The binder covers a mostly greasy patch on the target, built from helix, strand and loop residues together, with a few charged side chains around it. The target is a HicB-like antitoxin domain-containing protein, from a family whose members neutralize a partner toxin; the sequence shown may be one domain of it. The binder is a nanobody, a single antibody domain that reaches its target mainly through three loops, CDR1, CDR2 and CDR3.

Everything below, structures and outcomes alike, is computed from predicted complexes judged at the binding interface; nothing has been measured.

Target sequence: MAKYTIILEPNDPQEGYTIRVPALPGCVTYGRTKKEALARAKEAIEGFIEGLEKAGEPVPEEITPVEMDTVTV

Starting binder sequence: QVQLVESGGGLVQAGASLRLSCAASGSISDVDIITQGWYRQAPGKQRELVAAIDSFNDIPNYADSVKGRFTISRDRAKNMVYLQMNSLKPEDTAVYYCNFFLYSRGKFSLSWGQGTQVTVSS

Residues are numbered sequentially along each chain. In the starting model, binder CDR1 residues Ile34 and Thr35 lie against target residues Gly26 and Val28. Phe56 in CDR2 covers Val28, Thr29 and Tyr30. CDR3 meets the target's helix: Phe101 sits on Cys27, Ala44 and Phe48, Tyr103 on Arg40, Phe108 on Thr29, Glu43 and Ala44, and Leu110 on Phe48, Gly51 and Leu52. Framework residues add contacts with Pro25, Glu57, Pro58 and Ala55. This design is the first running best.

## Mutant 1: Thr35→Ala + Phe101→Ile

What happens when CDR1 residue 35 and CDR3 residue 101 both change?

Prediction: the mutant comes out far behind, and the running best stays. The model no longer places the binder reliably, so there are no new contacts to read. Before, Thr35 hydrogen-bonds to the backbone of target Gly26, and Phe101 covers Cys27, Ala44 and Phe48. Alanine has no hydroxyl to make that hydrogen bond, which may contribute, but the pair cannot be separated.

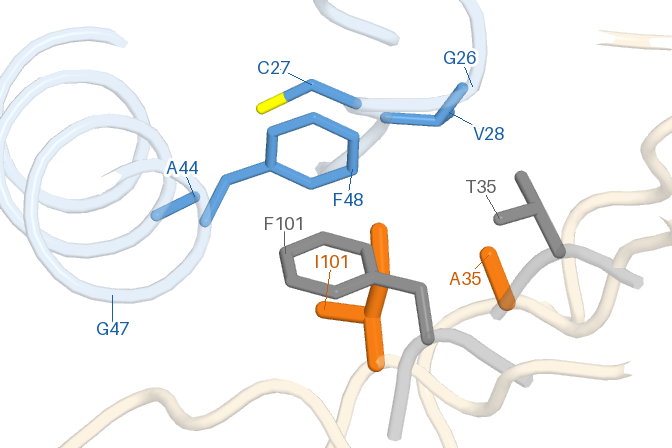
Close-up of Phe101→Ile and Thr35→Ala, with the old side chains gray, the new ones orange and target residues Gly26, Cys27, Val28, Ala44, Gly47 and Phe48 blue. Each close-up shows one of several predicted models, with close polar atoms joined by dashes; the text follows the consensus of the predictions, so the two can differ.

## Mutant 2: Phe101→Tyr + Phe108→Ile

Can two CDR3 phenylalanines be exchanged, one for tyrosine and one for isoleucine?

Prediction: the modelled interaction gets much weaker, and neither substitution is kept. The old Phe101 rests on target Cys27, Ala44 and Phe48, and the old Phe108 on Thr29, Glu43 and Ala44. No dependable pose replaces them. Isoleucine lacks the flat aromatic ring of Phe108, a possible reason, though Tyr101 could equally be at fault.

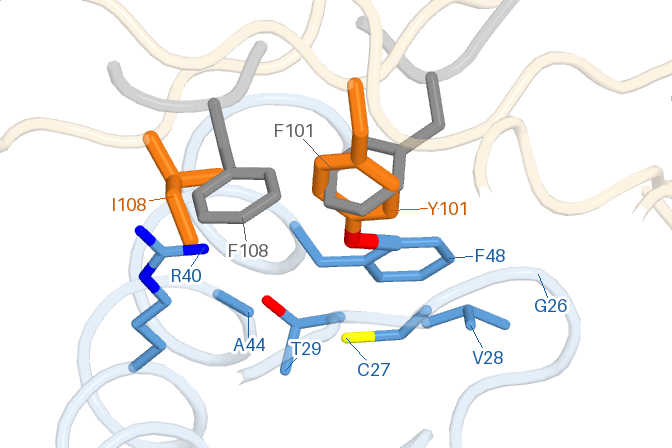
Close-up of Phe101→Tyr and Phe108→Ile, with target residues Gly26, Cys27, Val28, Thr29, Arg40, Ala44 and Phe48.

## Mutant 3: Phe101→Tyr + Tyr103→Ser

How does the running best respond to tyrosine at 101 and serine at 103, both in CDR3?

Prediction: far behind again, so the starting design remains the running best. Tyr103 had been lying against target Arg40, while Phe101 held its place on Cys27, Ala44 and Phe48. The new complex is not modelled with confidence. Serine is too small to replace Tyr103's broad contact with Arg40, which may matter; the share owed to each substitution is unknown.

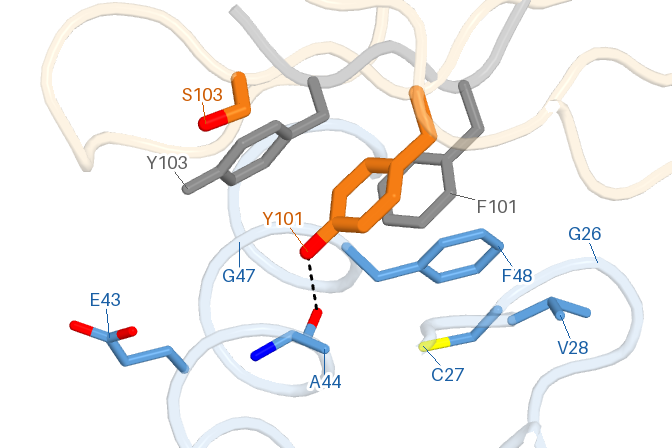
Close-up of Phe101→Tyr and Tyr103→Ser, with target residues Gly26, Cys27, Val28, Glu43, Ala44, Gly47 and Phe48.

## Mutant 4: Asn57→Pro + Leu110→Tyr

What do a proline in CDR2 and a tyrosine near the end of CDR3 do together?

Prediction: the mutant falls far behind, and both substitutions are dropped. Asn57 had only a marginal contact with target Thr18, but Leu110 sat on Phe48, Gly51 and Leu52. Tyrosine is bulkier than leucine and may fit poorly there. With no trustworthy pose and two changes at once, that stays a guess.

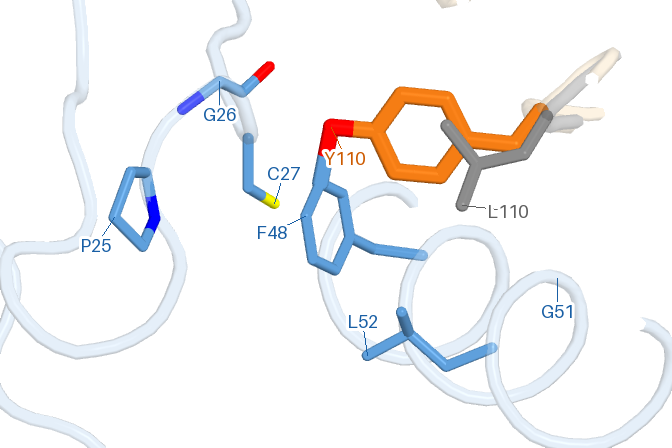
Close-up of Leu110→Tyr, with target residues Pro25, Gly26, Cys27, Phe48, Gly51 and Leu52.

## Mutant 5: Asp54→Glu + Asn57→Lys

What if CDR2 gets a longer acid at 54 and a positive charge at 57?

Prediction: this mutant comes out ahead and becomes the running best, carrying Glu54 and Lys57. Asp54 and Asn57 scarcely met the target before. Now Glu54 forms a salt bridge with target Arg20 and also rests on Val28, while Lys57 forms a salt bridge with Glu9 and a hydrogen bond to Asn11. Lys57 does sit near Arg20, a like charge. The new pairings of opposite charges probably outweigh that, but the two substitutions are not tested apart.

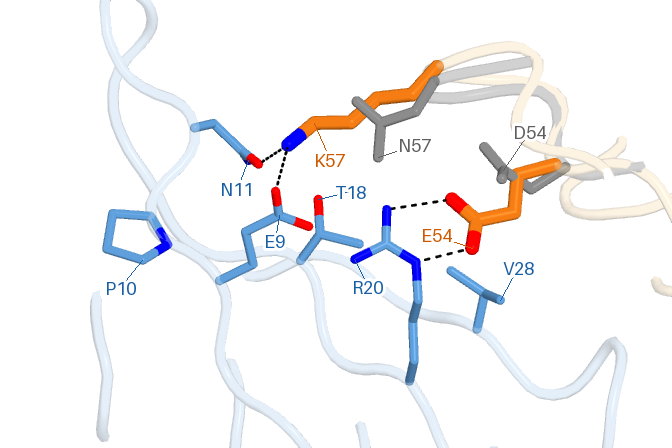
Close-up of Asn57→Lys and Asp54→Glu, with target residues Glu9, Pro10, Asn11, Thr18, Arg20 and Val28.

## Mutant 6: Thr35→Ile + Phe108→Leu

Does the new running best accept isoleucine at 35 in CDR1 and leucine at 108 in CDR3?

Prediction: it comes out far behind, and neither change is carried forward. Thr35's hydrogen bond to the backbone of target Gly26 and Phe108's contacts with Thr29, Glu43 and Ala44 have no reliable successors. Isoleucine, without a hydroxyl, cannot make the old side-chain hydrogen bond. That may be part of the loss, as may the missing ring at 108.

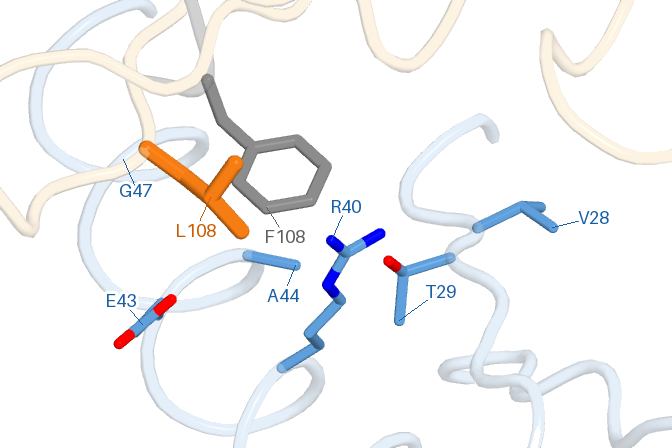
Close-up of Phe108→Leu, with target residues Val28, Thr29, Arg40, Glu43, Ala44 and Gly47.

## Mutant 7: Phe101→Leu + Leu110→Asn

What follows when CDR3 carries leucine at 101 and asparagine at 110?

Prediction: the modelled interaction weakens greatly, leaving the running best unchanged. Phe101 had covered target Cys27, Ala44 and Phe48, and Leu110 had covered Phe48, Gly51 and Leu52. The model offers no firm arrangement for the replacements. Polar asparagine probably suits the greasy Phe48 and Leu52 poorly, but Leu101 changes at the same time.

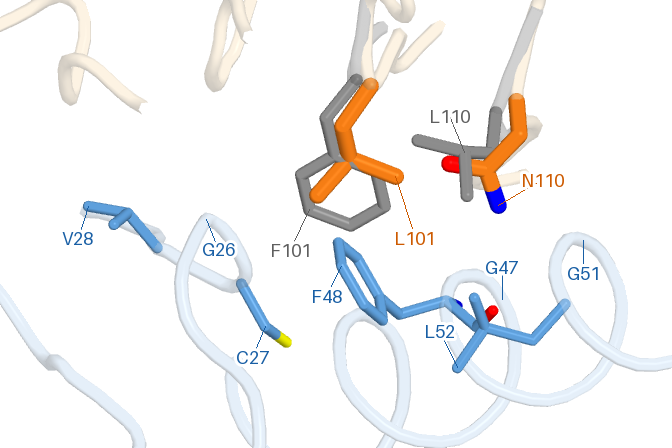
Close-up of Phe101→Leu and Leu110→Asn, the mutant laid onto the earlier design's pose, with target residues Gly26, Cys27, Val28, Gly47, Phe48, Gly51 and Leu52.

## Mutant 8: Phe101→Ser + Tyr103→Asn

Can small polar residues stand in for the CDR3 aromatics at 101 and 103?

Prediction: no, the mutant lands far behind and is set aside. In the running best, Tyr103 both hydrogen-bonds to target Arg40 and lies against it, while Phe101 covers Cys27, Ala44 and Phe48. Neither set of contacts can be traced in the mutant, whose pose is uncertain. The loss of greasy aromatic surface is a likely factor, without showing which position matters more.

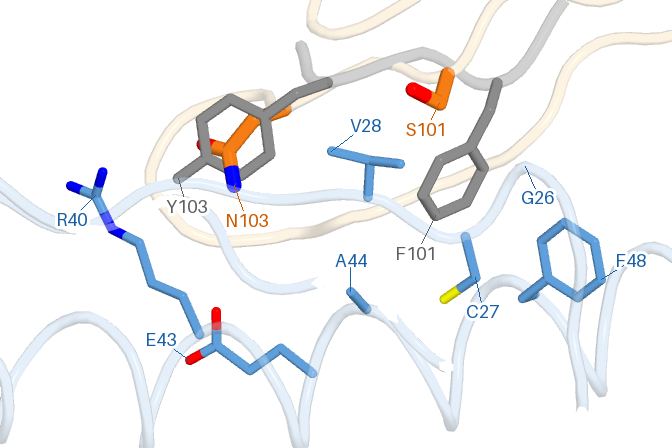
Close-up of Phe101→Ser and Tyr103→Asn, with target residues Gly26, Cys27, Val28, Arg40, Glu43, Ala44 and Phe48.

## Mutant 9: Ala52→Ser + Leu110→Ile

How much changes with serine at 52 in CDR2 and isoleucine at 110 in CDR3?

Prediction: very little; the mutant is about level with the running best, which is retained. Residue 52 has no lasting contact with the target either way. Ile110 keeps Leu110's contacts with target Phe48, Gly51 and Leu52. Leucine and isoleucine are similar in size and greasiness, which probably explains the even result.

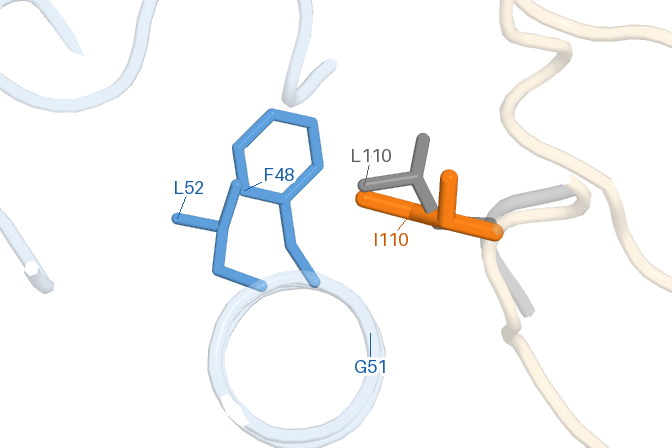
Close-up of Leu110→Ile, with target residues Phe48, Gly51 and Leu52.

## Mutant 10: Thr35→Ser + Leu110→Ile

What if Ile110 is instead combined with serine at 35 in CDR1?

Prediction: the modelled interaction gets stronger, and both substitutions join the running best. Ser35 keeps the hydrogen bond to the backbone of target Gly26 but gives up contact with Val28. Ile110 holds the same surface as Leu110. Elsewhere, binder Ala52 and Asn61 now touch Pro25 and Phe56 reaches Thr18, while Lys57 loses its hydrogen bond to Asn11 and Phe108 its contact with Thr29. Serine's smaller side chain may allow this resettling, but the pair is not separated.

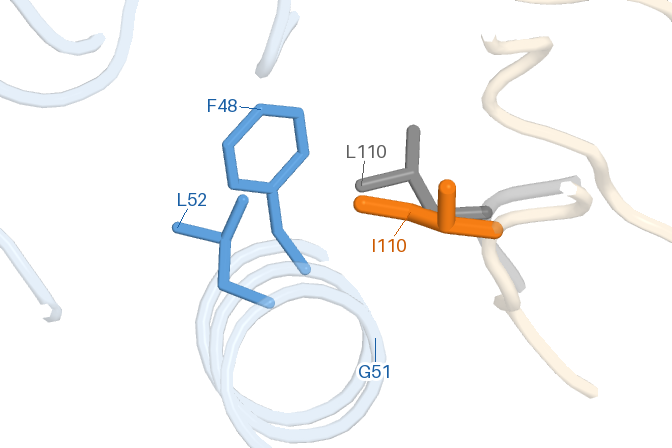
Close-up of Leu110→Ile, with target residues Phe48, Gly51 and Leu52.

## Mutant 11: Ser35→Ile + Phe56→Val

Would greasier CDR1 and slimmer CDR2 side chains, at 35 and 56, serve the running best?

Prediction: this one comes out far behind, and Ser35 and Phe56 stay. Ser35 supplies the hydrogen bond to the backbone of target Gly26; Phe56 lies on Asn11, Thr18 and Tyr30. No confident new placement emerges. Isoleucine cannot make the serine's hydrogen bond, a plausible cause, yet valine's smaller surface may also contribute.

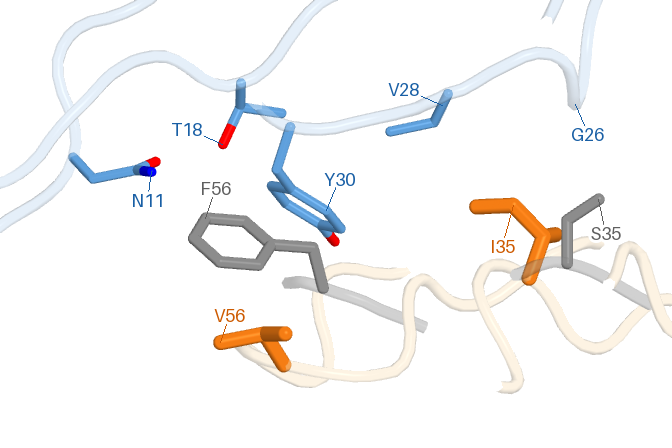
Close-up of Phe56→Val and Ser35→Ile, with target residues Asn11, Thr18, Gly26, Val28 and Tyr30.

## Mutant 12: Ile34→Asn

What does a polar side chain do at CDR1 position 34, changed on its own?

Prediction: the mutant moves ahead, and Asn34 enters the running best. Ile34 had rested on target Val28; Asn34 instead hydrogen-bonds to that residue's backbone. Binder Phe108 also gains contact with Thr29 and Arg40, and Lys57 no longer crowds Arg20. As the only substitution, Asn34 earns the predicted gain, perhaps because its polar group can pair with the exposed backbone.

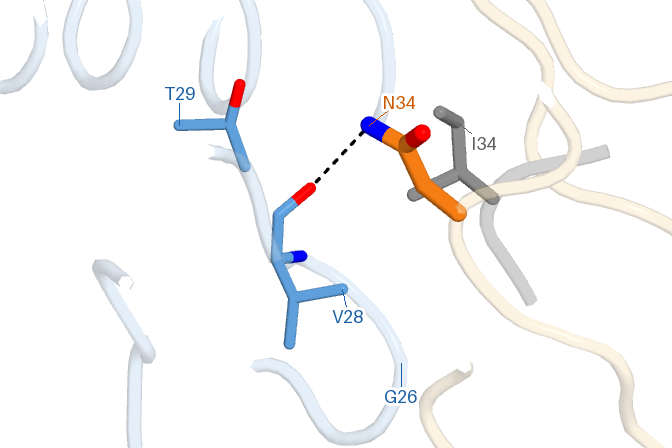
Close-up of Ile34→Asn, with target residues Gly26, Val28 and Thr29.

## Mutant 13: Phe108→Tyr

Does adding a hydroxyl to the CDR3 ring at 108 matter by itself?

Prediction: the result is a near tie, so Phe108 remains in the running best. Tyr108 gains a hydrogen bond to target Thr29 and keeps its contacts with Thr29, Glu43 and Ala44, but gives up the one with Arg40. The gain and the loss may roughly cancel.

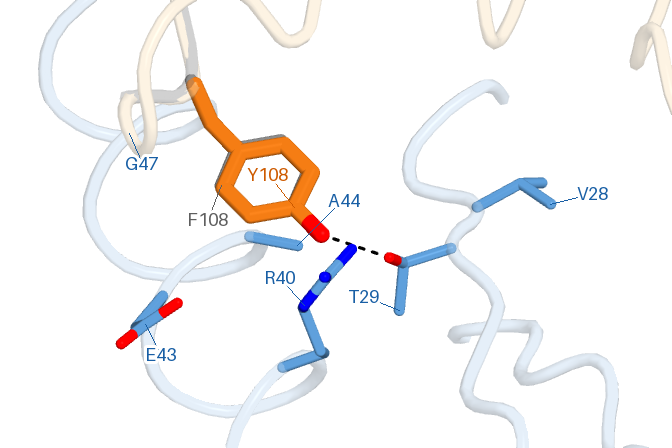
Close-up of Phe108→Tyr, with target residues Val28, Thr29, Arg40, Glu43, Ala44 and Gly47.

## Mutant 14: Asn34→Leu + Phe108→Tyr

What if Tyr108 arrives together with leucine at CDR1 position 34?

Prediction: the pair comes out ahead, and the running best now holds Leu34 and Tyr108. Leu34 trades the hydrogen bond to the backbone of target Val28 for greasy contact with Val28 itself. Tyr108 makes the same contacts as when tested alone. Since Tyr108 alone was about level, Leu34 appears to bring the gain, at least alongside Tyr108. Greasy contact with Val28 may help, although the original Ile34 had that too, so the contacts do not fully explain it.

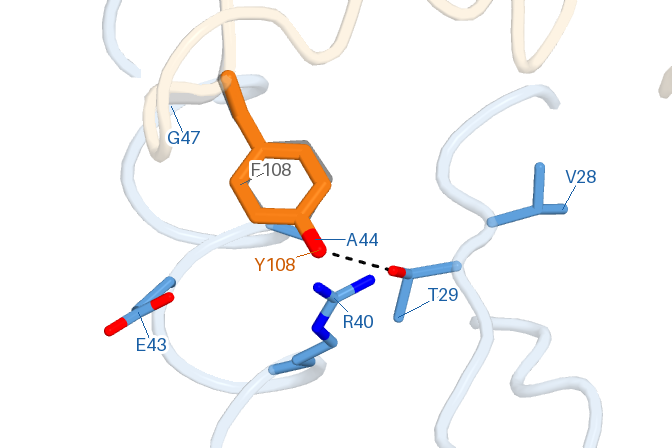
Close-up of Phe108→Tyr, with target residues Val28, Thr29, Arg40, Glu43, Ala44 and Gly47.

## Mutant 15: Leu34→Ile + Ser35→Leu

How do two neighbouring CDR1 changes, isoleucine at 34 and leucine at 35, fare?

Prediction: the mutant is far behind, and the running best keeps Leu34 and Ser35. Ile34 only grazes target Val28 and Thr29. Leu35 still touches Gly26 but, having no hydroxyl, loses the hydrogen bond to its backbone, a likely part of the cost. Phe56 also leaves Thr18 and Val28 for Asn11. A new salt bridge from Glu54 to Arg20 does not rescue the mutant.

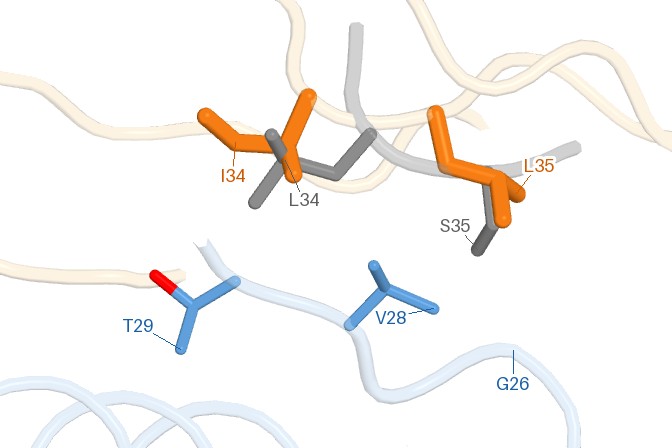
Close-up of Ser35→Leu and Leu34→Ile, with target residues Gly26, Val28 and Thr29.

## Mutant 16: Leu34→Phe + Ile110→Thr

Can CDR1 take a phenylalanine at 34 while CDR3 takes a threonine at 110?

Prediction: the modelled interaction becomes far weaker, and both are rejected. Phe34 shifts from target Val28 to Thr29 and Tyr30. Thr110 only just reaches Phe48, where Ile110 had covered Phe48, Gly51 and Leu52. Threonine is more polar than isoleucine, a probable handicap on this greasy surface. New salt bridges, Glu54 with Arg20 and Lys107 with Glu50, do not make up the difference.

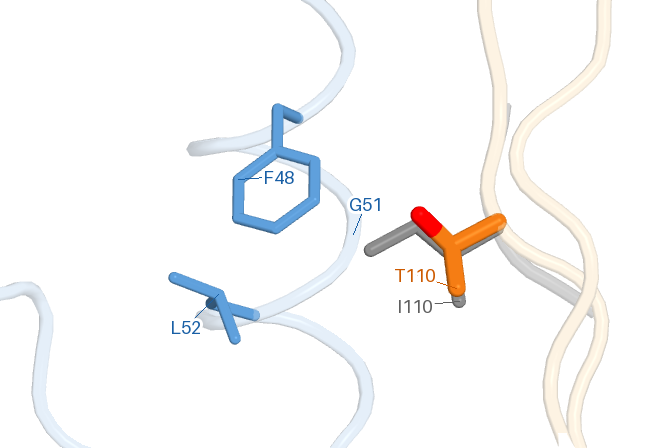
Close-up of Ile110→Thr, with target residues Phe48, Gly51 and Leu52.

## Mutant 17: Phe56→Pro + Leu102→Ile

What is the effect of proline at 56 in CDR2 plus isoleucine at 102 in CDR3?

Prediction: about even with the running best, which is not replaced. Phe56 had covered target Thr18, Val28, Thr29 and Tyr30; Pro56 hardly meets Thr18 and Arg20. Residue 102 has no stable contact before or after. Lys57 loses its salt bridge with Glu9, but Glu54 gains one with Arg20, plus a hydrogen bond to the backbone of Gly26. These Glu54 contacts may offset what is lost.

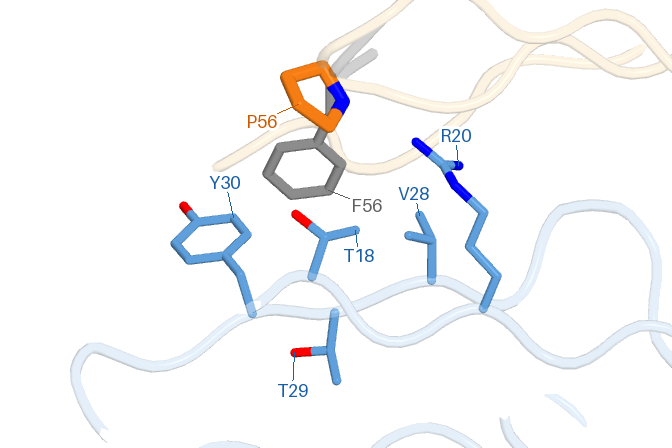
Close-up of Phe56→Pro, with target residues Thr18, Arg20, Val28, Thr29 and Tyr30.

## Mutant 18: Leu34→Phe + Ile110→Ser

Does Phe34 do any better when its CDR3 partner at 110 is serine?

Prediction: it does not; this mutant too comes out far behind. Phe34 touches target Val28 and Thr29, so contact there survives. Ser110, however, barely meets Phe48 and Gly51. Serine is small and polar, and probably leaves the greasy surface poorly covered. Phe34 is present in both of its trials alongside a polar residue at 110, so its own effect stays unknown.

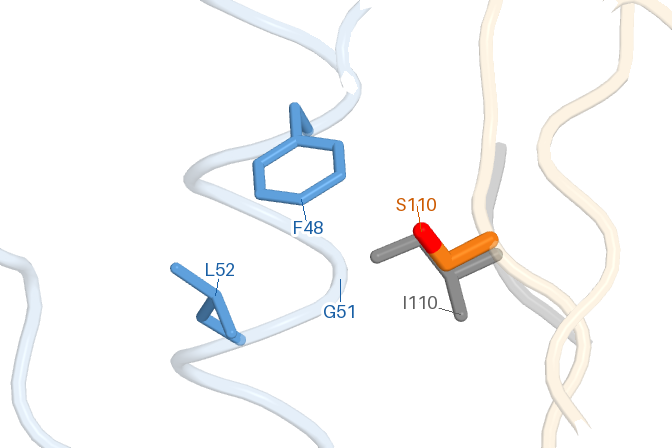
Close-up of Ile110→Ser, with target residues Phe48, Gly51 and Leu52.

## Mutant 19: Ser35→Thr + Ile110→Phe

What if threonine returns at CDR1 position 35 and CDR3 position 110 becomes aromatic?

Prediction: far behind, and the running best is unchanged. Thr35 keeps the hydrogen bond to the backbone of target Gly26, and Phe110 still covers Phe48, Gly51 and Leu52, so the contacts at the changed positions do not explain the drop. Phe56 does leave Thr18, Val28 and Thr29 for Asn11. Phenylalanine's extra bulk may disturb the fit, but that is only an inference.

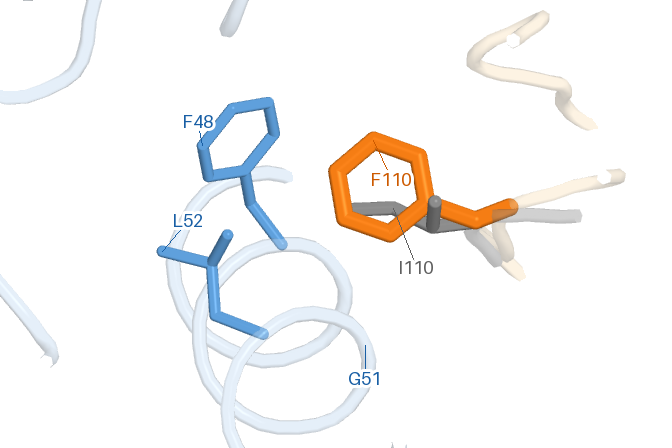
Close-up of Ile110→Phe, with target residues Phe48, Gly51 and Leu52.

The overall best is therefore mutant 14, predicted to be far better than the starting design. It carries Ile34→Leu + Thr35→Ser + Asp54→Glu + Asn57→Lys + Phe108→Tyr + Leu110→Ile.

Final binder sequence: QVQLVESGGGLVQAGASLRLSCAASGSISDVDILSQGWYRQAPGKQRELVAAIESFKDIPNYADSVKGRFTISRDRAKNMVYLQMNSLKPEDTAVYYCNFFLYSRGKYSISWGQGTQVTVSS

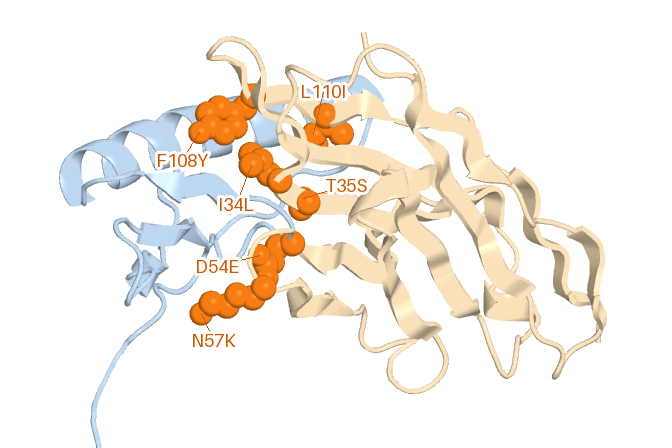
The whole final complex, with the target pale blue, the binder pale orange and the side chains that differ from the start shown as orange spheres.

## What this target wants from a binder

The predictions favor a greasy CDR3 against the target's helix. At 110, a medium-sized greasy side chain, leucine or isoleucine, suits Phe48, Gly51 and Leu52. Polar asparagine, threonine and serine, and bulky tyrosine and phenylalanine, all appear in mutants that fall far behind, though always with a second substitution. Phe101, on Cys27, Ala44 and Phe48, is best left alone: every mutant that changes it fails, again never in isolation. Tyr103 on Arg40 is also worth keeping, with the caveat that it changes only alongside Phe101.

At 108, near Thr29, Glu43 and Ala44, an aromatic ring is favored. Phenylalanine and tyrosine are about equal when compared directly, while isoleucine and leucine occur only in failing pairs.

In CDR1, position 35 favors a small side chain with a hydroxyl, able to hydrogen-bond to the backbone of Gly26. Serine and threonine can both do this; alanine, isoleucine and leucine cannot, and their mutants do badly. At 34, beside Val28, asparagine improves on isoleucine, and leucine does better still with Tyr108 present.

In CDR2, charge complementarity is the lesson: glutamate at 54 can pair with Arg20, and lysine at 57 with Glu9, although the Arg20 pairing is absent from the final model. Phe56 covers much of the strand, yet a mutant without it stays level, so its importance is unsettled.

Avoid, then, polar or oversized residues at 110, side chains without a hydroxyl at 35, and non-aromatic ones at 108. These remain expectations from modelling, and whether any of these designs truly binds is unknown.